The target is a cupin 2 conserved barrel domain-containing protein from Aspergillus, possibly just one domain of it. Its site is a largely hydrophobic patch of helices bordered by loops and strands.

Target sequence: MPRTETKDTRTFTRPGEVTYILPEPSSSTVTIILPPKSPWTSGSHWHETHTEYLRIIQGAAKVTIQSRTYTYRASDGIIAIPKFVVHEWSRALDDDSDFNDEELVVQEWTDPTDGLKEVFFRNLNSVILEHTGKGWFGSVVFMLQLWTIFHRLDNWPVIVGGPFYVRWMLTHVVVGFGAWVGAFRTGHSSR

Starting sequence of the 63-residue minibinder: DEELEAHERAYRAFERAFRRRMARRAANPGASAGERLDDFIDLLILLAMRQLVQLLRQYGYPR

Predicted structure:
């Protein structure tokens, strides 16, 4: 079966790394599942127009917020990440053997509840799953495609640390240029 | 994985060369405006190369 048809699919899996379950039309919650030993991470990033919420349903997650890292479990309730706050999360490994054999199950949603997060993960997975890895040039094209998604869908990767304005300017210059270049190539790879 | 390692080696080599140039400029102030622009452009290239490695490590599937 071709792997390029992801338009109507609500579940995306990268074996050994992550499964995303996109929300039903009446919901705004994405479920992210990490199998045992998954190396997956959200990557260090921030949002400018949305507050992000995480809830651990099962297992233990390592969540870094503004350079402070804590392990969170289902008993910890909802984790709120305000706009402009740098964060990253992944499976808690090596520090909690009680959870080594369990899947980590995390629910993620935003305020406002405008569906942007679903669009982000749908486009992200389309690019990742369609990437064929055709050498150096293919890798650069892949990066430009990701930068276009990040620019359009409120997901700003940390490229350089430091004061807010330096971090903001450099990320917008680099990612904004990539999105501009990507726009000349007739948009995203999801066709 | 071979491709990721190649990108990482290229990034590290560029980073080392850039750091050496910045150290020379700190020891010998007086860079021209053209030299300062070149340094800034190379910083942007370095950051893009770092991002490339990070994105391939995070999302480079299947390989």
């Amino acid at each position: 079966m071709p792997r390029t048809e992801t338009k109507d699919t609500r579940t995306f899996t990268r074996p050994g790394e992550v499964t995303y379950i996109l929300p039903e039309p009446s919901s705004s919650t994405v479920t992210i599942i990490l199998p045992p030993k998954s190396p997956w991470t959200s990557g260090s990033h921030w949002h400018e127009t949305h507050t992000e919420y995480l809830r651990i349903i099962q297992g233990a997650a390592k969540v870094t917020i503004q350079s402070r890292t804590y392990t969170y479990r289902a008993s910890d309730g909802i984790i709120a990440i305000p706009k402009f706050v740098v964060h990253e999360w992944s499976r808690a490994l090596d520090d909690d053997s009680d959870f080594n054999d369990e899947e980590l199950v995390v629910q993620e949603w935003t305020d406002p509840t405008d569906g942007l997060k679903e669009v982000f993960f749908r486009n992200l997975n389309s690019v990742i799953l369609e990437h064929t890895g055709k050498g150096w040039f293919g890798s650069v094209v892949f990066m430009l495609q990701l930068w276009t998604i990040f620019h359009r869908l409120d997901n700003w990767p940390v490229i350089v640390g430091g004061p807010f304005y330096v971090r903001w300017m450099l990320t917008h210059v680099v990612v904004g240029f990539g999105a501009w270049v990507g726009a000349f190539r007739t948009g995203h790879s999801s066709r | 994985d071979e491709e990721l390692e190649a990108h990482e080696r290229a990034y590290r080599a560029f980073e080392r060369a850039f750091r050496r140039r910045m150290a020379r400029r700190a020891a010998n102030p007086g860079a021209s405006a053209g030299e300062r622009l070149d340094d800034f452009i190379d910083l942007l290239i370095l950051l893009a190369m770092r991002q490339l490695v990070q994105l391939l490590r995070q999302y480079g599937y299947p390989r």

All structures and changes in binding described here are computed predictions, not experimental observations. Each variant is built on, and compared with, the best design so far, and its substitutions are carried forward only where stated. Substituted residues belong to the binder, and the residues they touch belong to the target.

The first variant has threonine in place of Leu56, which packs against Ser139 and Phe142, and isoleucine in place of Gly60, which grazes Phe142. The modelled interface improves greatly, and both are kept. Thr56 only brushes Ser139, while Ile60 lies against His131 and Phe142. The added hydrophobic bulk at 60 is the likelier cause, though neither substitution is tested alone.

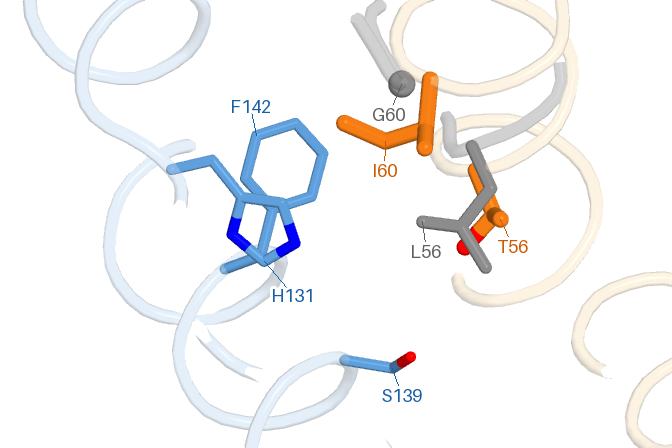
Ile60 and Thr56 near the target's His131, Ser139 and Phe142, with old side chains gray, new ones orange and target residues blue. Throughout, dashed lines are the polar contacts of just the one model drawn; some don't hold up in repeat predictions, and the text doesn't count them.

Valine in place of Gln51 comes with threonine in place of Ile60. Gln51, on the binder's second helix, hydrogen-bonds to Trp147 and packs against it, Pro157 and Ile159; Ile60 touches His131 and Phe142. The pair is predicted to impair binding severely, and no reliable pose emerges. Valine cannot make the hydrogen bond, and threonine offers less nonpolar surface; either could matter.

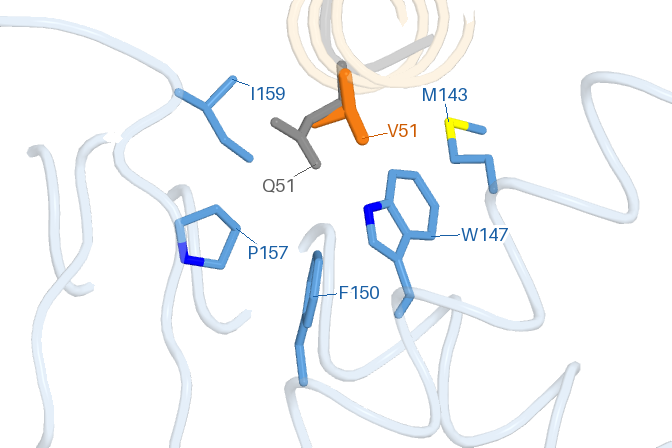
Val51, overlaid on the earlier pose, near the target's Trp147, Pro157 and Ile159.

Next come phenylalanine in place of Glu3, a first-helix residue that touches Gly135 and hydrogen-bonds to its backbone, and leucine in place of Phe40, which rests on Leu170. The modelled interface deteriorates sharply, leaving the binder's placement uncertain. Losing a polar anchor or an aromatic contact may be responsible.

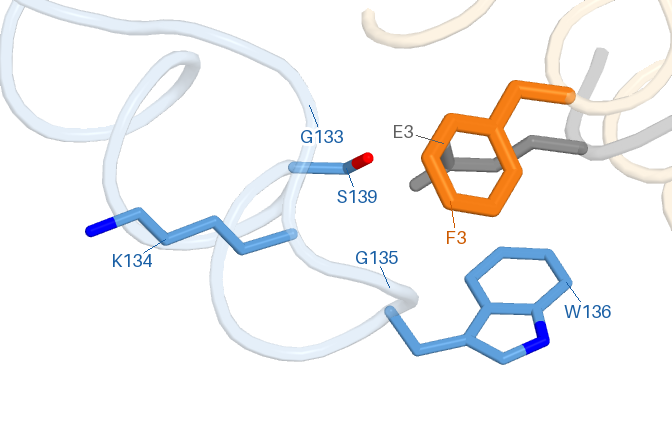
Phe3 near the target's Gly135, Trp136 and Ser139.

Methionine goes in place of Leu43, which contacts Leu170, and lysine in place of Arg50, which lies against Ile159 and hydrogen-bonds to its backbone. Predicted binding is essentially unchanged. Both new residues reproduce the old contacts, probably because their chemistry is so similar.

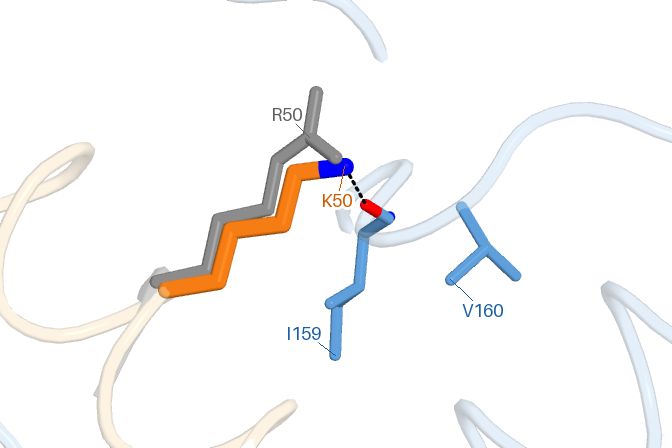
Lys50 beside the target's Ile159 and Val160.

Another variant has asparagine in place of Gln51, the partner of Trp147, and glycine in place of Ile60, which covers Phe142. The modelled interface deteriorates greatly, with no dependable pose. The shorter amide may not reach Trp147, and glycine gives up the packing at 60.

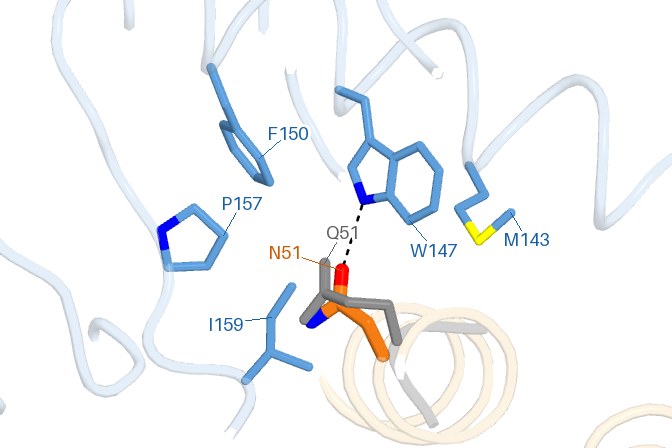
Asn51 near the target's Trp147, Pro157 and Ile159.

Valine in place of His7, which packs against Trp136 and Ser139 and hydrogen-bonds to the latter, is paired with leucine in place of Thr56, which skims Ser139. This is predicted to improve binding, and both join the best design so far. Val7 hardly reaches Ser139, but Leu56 again meets Phe142, and the binder's Glu3 trades its bond to Gly135 for one to His131. Restored hydrophobic packing and the repositioned glutamate may both help.

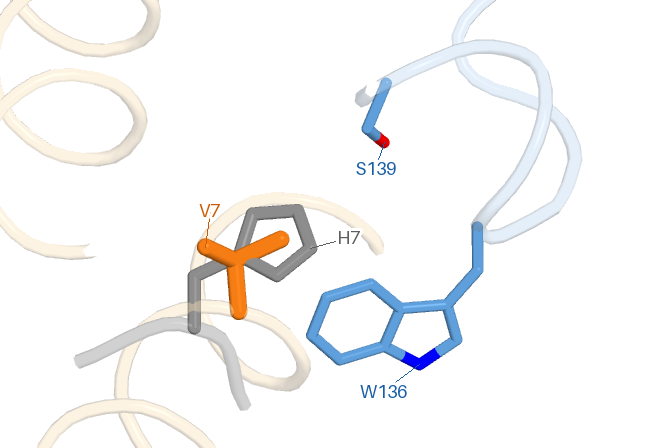
Val7 near the target's Trp136 and Ser139.

Arginine goes in place of Leu55, which sits against Leu146 and Phe150, and leucine in place of Ile60, which now touches Ile128, His131 and Phe142. A large loss of binding is predicted, and the pose becomes unreliable. Burying a charge among hydrophobic side chains is the likelier problem, though leucine's different branching could contribute.

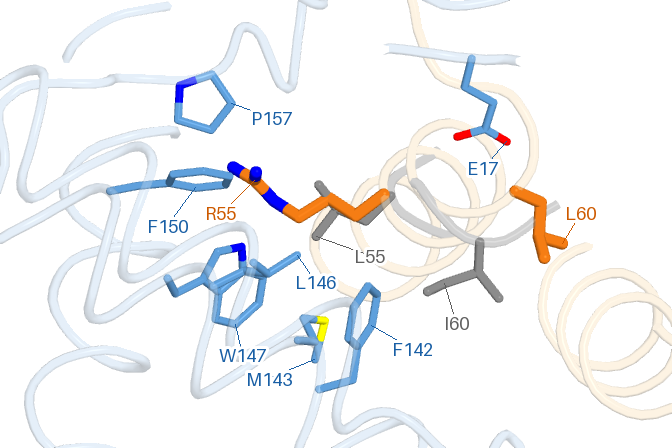
Arg55 and Leu60, overlaid on the earlier pose, near the target's Phe142, Leu146 and Phe150.

Tyrosine in place of Phe40, now only just touching Leu170, accompanies aspartate in place of Leu52, which packs against Ser139 and Met143. The modelled interface deteriorates severely, and no convincing arrangement is found. A carboxylate pressed against methionine would shed water with little compensation, making Asp52 the stronger suspect.

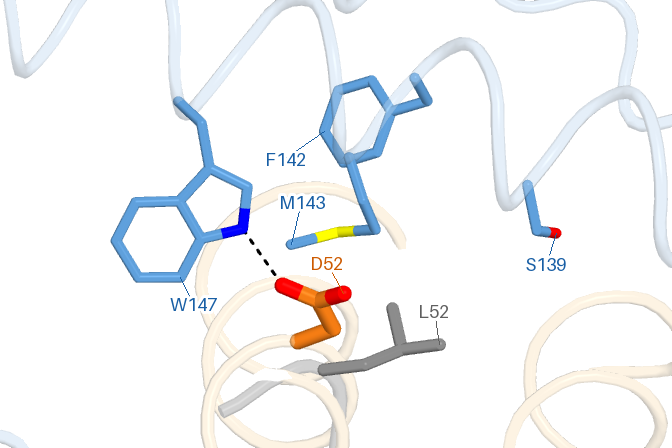
Asp52 near the target's Ser139 and Met143.

The next variant carries leucine in place of Ala48, which contacts Trp147, and aspartate in place of Leu55, the neighbour of Leu146 and Phe150. It is predicted to impair binding greatly. Leu48 reaches Val174 as well as Trp147. Asp55 loses Phe150 and hydrogen-bonds to Trp147, while the binder's Gln51 loses its own bond to that residue. The new bond probably cannot repay the cost of a charge in this hydrophobic patch.

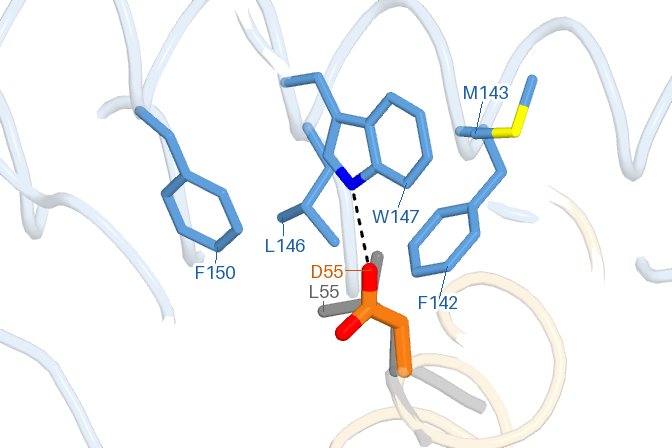
Asp55 beside the target's Leu146, Trp147 and Phe150.

Lysine is tried in place of Glu3, which hydrogen-bonds to His131 and Ser139, and in place of Arg50, which bonds to the Ile159 backbone. The modelled interface deteriorates. Lys50 keeps its bond, whereas Lys3 exchanges both of the glutamate's for one to the Gly133 backbone. Since Lys50 appeared earlier in a neutral variant, the charge reversal at 3 seems the likelier cause.

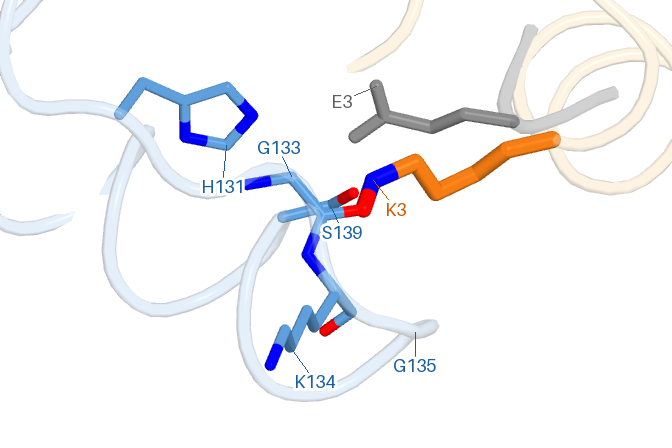
Lys3 near the target's His131, Gly133, Gly135 and Ser139.

Isoleucine goes in place of both Ala10, which rests on Trp136, and Gln51, which bonds to Trp147. Predicted binding is greatly impaired, with no trustworthy pose. Ile51 cannot hydrogen-bond through its side chain, and Ile10 may crowd Trp136.

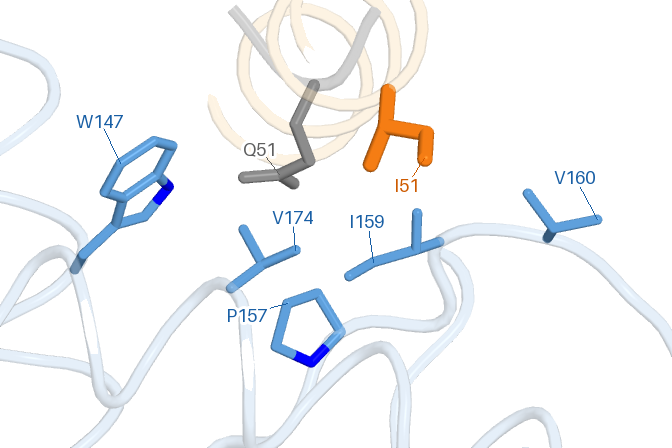
Ile51 near the target's Trp147, Pro157 and Ile159.

Isoleucine in place of Arg50, the hydrogen-bond donor to Ile159, comes with tyrosine in place of Leu56, which packs against Phe142. These are predicted to impair binding. Ile50 touches Ile159 without bonding to it. Tyr56 keeps Phe142 and bonds to Ser139, but the binder's Glu3 loses His131 and Gly133. The lost interactions may outweigh the tyrosine's gain.

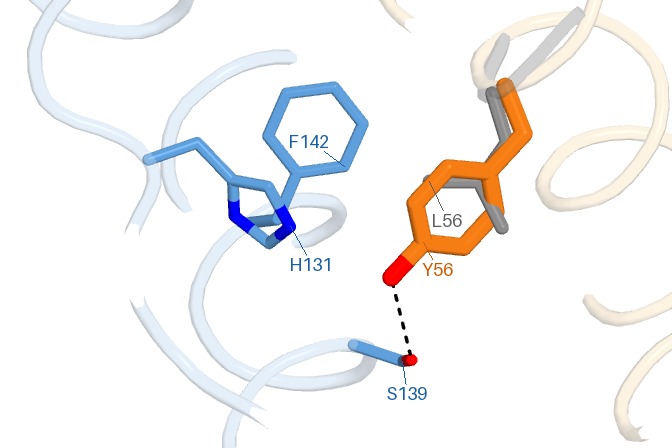
Tyr56 near the target's His131, Ser139 and Phe142.

Glycine goes in place of Ala6, which has no consistent target contact, and methionine in place of Leu47, which nestles among Ile159, Val160 and Leu170. The modelled interface holds about level. Gly6 likewise makes no lasting contact, and Met47 keeps all three partners and adds Val174, suggesting that this patch accepts either hydrophobic side chain.

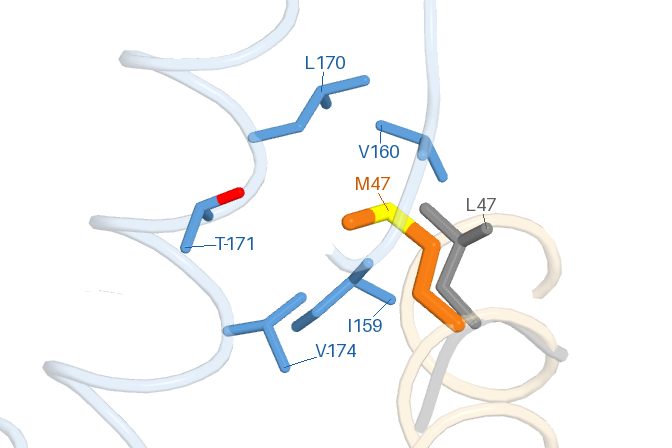
Met47 among the target's Ile159, Val160, Leu170 and Val174.

Glutamine in place of Leu52, which lies on Ser139 and Met143, is combined with aspartate in place of Ile60, which meets Ile128, His131 and Phe142. The modelled interface deteriorates greatly, and the binder has no well-defined position. Both substitutions put polar groups against mostly nonpolar surface, which plausibly explains the loss.

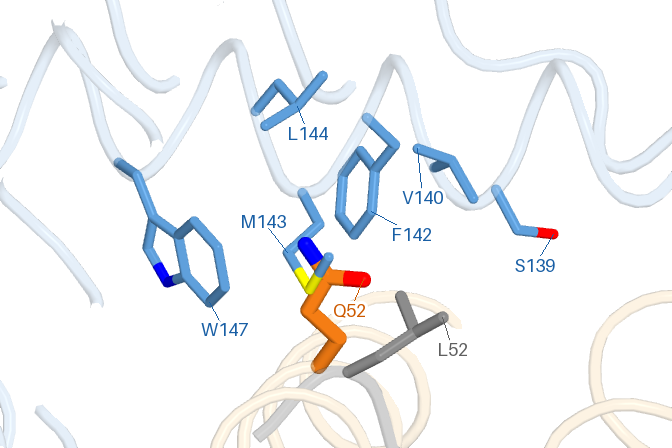
Gln52, overlaid on the earlier pose, near the target's Ser139 and Met143.

Glutamine goes in place of Val7, which grazes Ser139, and arginine in place of Pro62, a loop residue resting on Glu17 and Pro39. The variant is predicted to impair binding severely. Gln7 brushes Trp136, and Arg62 gains a salt bridge to Glu17, a hydrogen bond to the Pro39 backbone and contact with Trp40. The binder's Glu3 loses His131 and Gly133, but the contacts do not readily explain so large a drop.

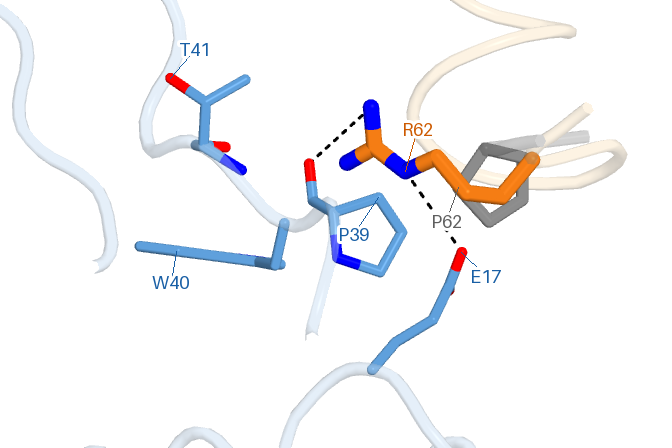
Arg62 beside the target's Glu17, Pro39 and Trp40.

Aspartate in place of Gln51, which bonds to Trp147, accompanies serine in place of Leu52, which contacts Ser139 and Met143. The modelled interface deteriorates sharply and yields no reliable pose. Two short polar side chains probably leave this hydrophobic stretch poorly covered.

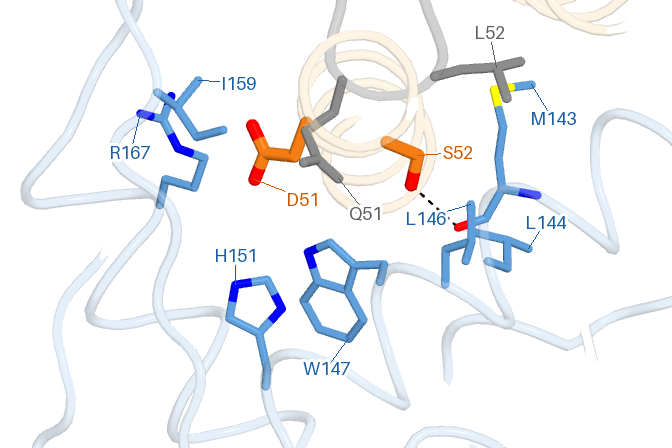
Asp51 and Ser52 near the target's Met143, Trp147 and Ile159.

Methionine goes in place of Leu44, which touches Val173, and proline in place of Leu56, which touches Phe142. Binding is predicted to suffer greatly, with the pose left uncertain. Proline lacks the backbone NH that a helix needs, so distortion of the binder's second helix is a likely cause.

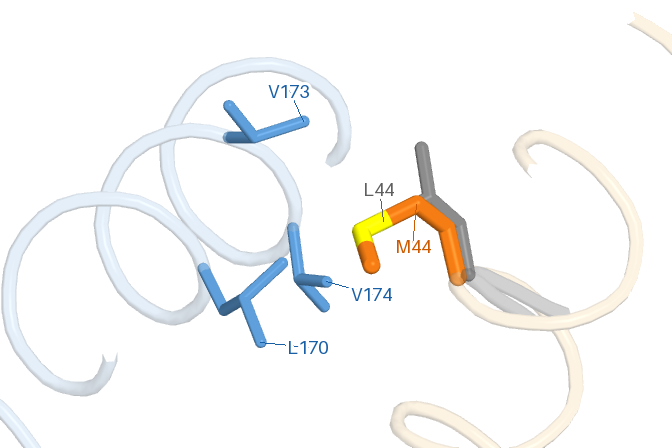
Met44, overlaid on the earlier pose, near the target's Leu170, Val173 and Val174.

Isoleucine in place of Leu44, which packs against Val173, comes with histidine in place of Gln51, which bonds to Trp147 and touches Pro157 and Ile159. The modelled interface improves, and both are kept. Ile44 adds Val174, His51 preserves the glutamine's contacts, and the binder's Leu55 regains Met143. Histidine may offer the same hydrogen bond from a more rigid side chain, though the two contributions cannot be separated.

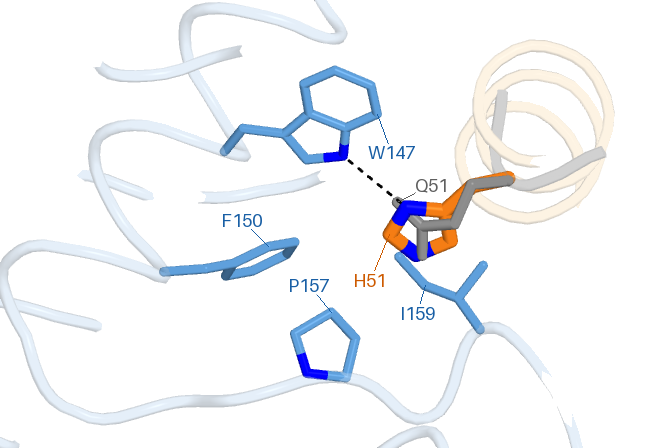
His51 beside the target's Trp147, Pro157 and Ile159.

That variant is the best overall, differing from the start by Val7, Ile44, His51 and Ile60. Its interface is confidently modelled, and its predicted binding is greatly improved over the starting design.

Final sequence: DEELEAVERAYRAFERAFRRRMARRAANPGASAGERLDDFIDLIILLAMRHLVQLLRQYIYPR

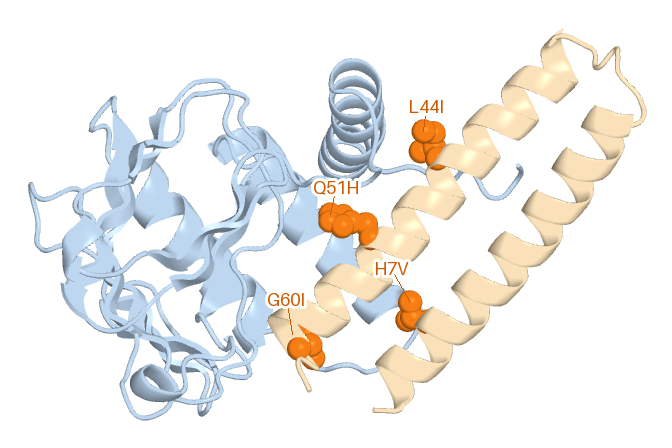
The final complex, with the target pale blue, the binder pale orange and side chains that differ from the start as orange spheres.

The predictions favor a helix with a continuous hydrophobic face. On the binder, Ile44 and Leu47 or Met47 cover the target's patch around Val160, Leu170 and Val174. Binder Leu52, Leu55 and Leu56 cover the target's Met143, Leu146, Phe150 and Phe142, while binder Tyr59 and Ile60 extend the packing to the target's Ile128.

The favored polar contacts run from binder histidine or glutamine at 51 to the target's Trp147, from arginine or lysine at 50 to the target's Ile159 backbone, and from Glu3 to the target's His131 and Ser139. Binder Gln58, never varied, bonds to the backbone of the target's Thr41 and Ser42.

Because substitutions come in pairs, individual preferences remain inferences. The predictions argue against polar or charged residues at binder positions 52, 55 and 60, aliphatic or shorter polar ones at 51, and proline within the second helix. An added salt bridge or hydrogen bond does not by itself ensure better predicted binding.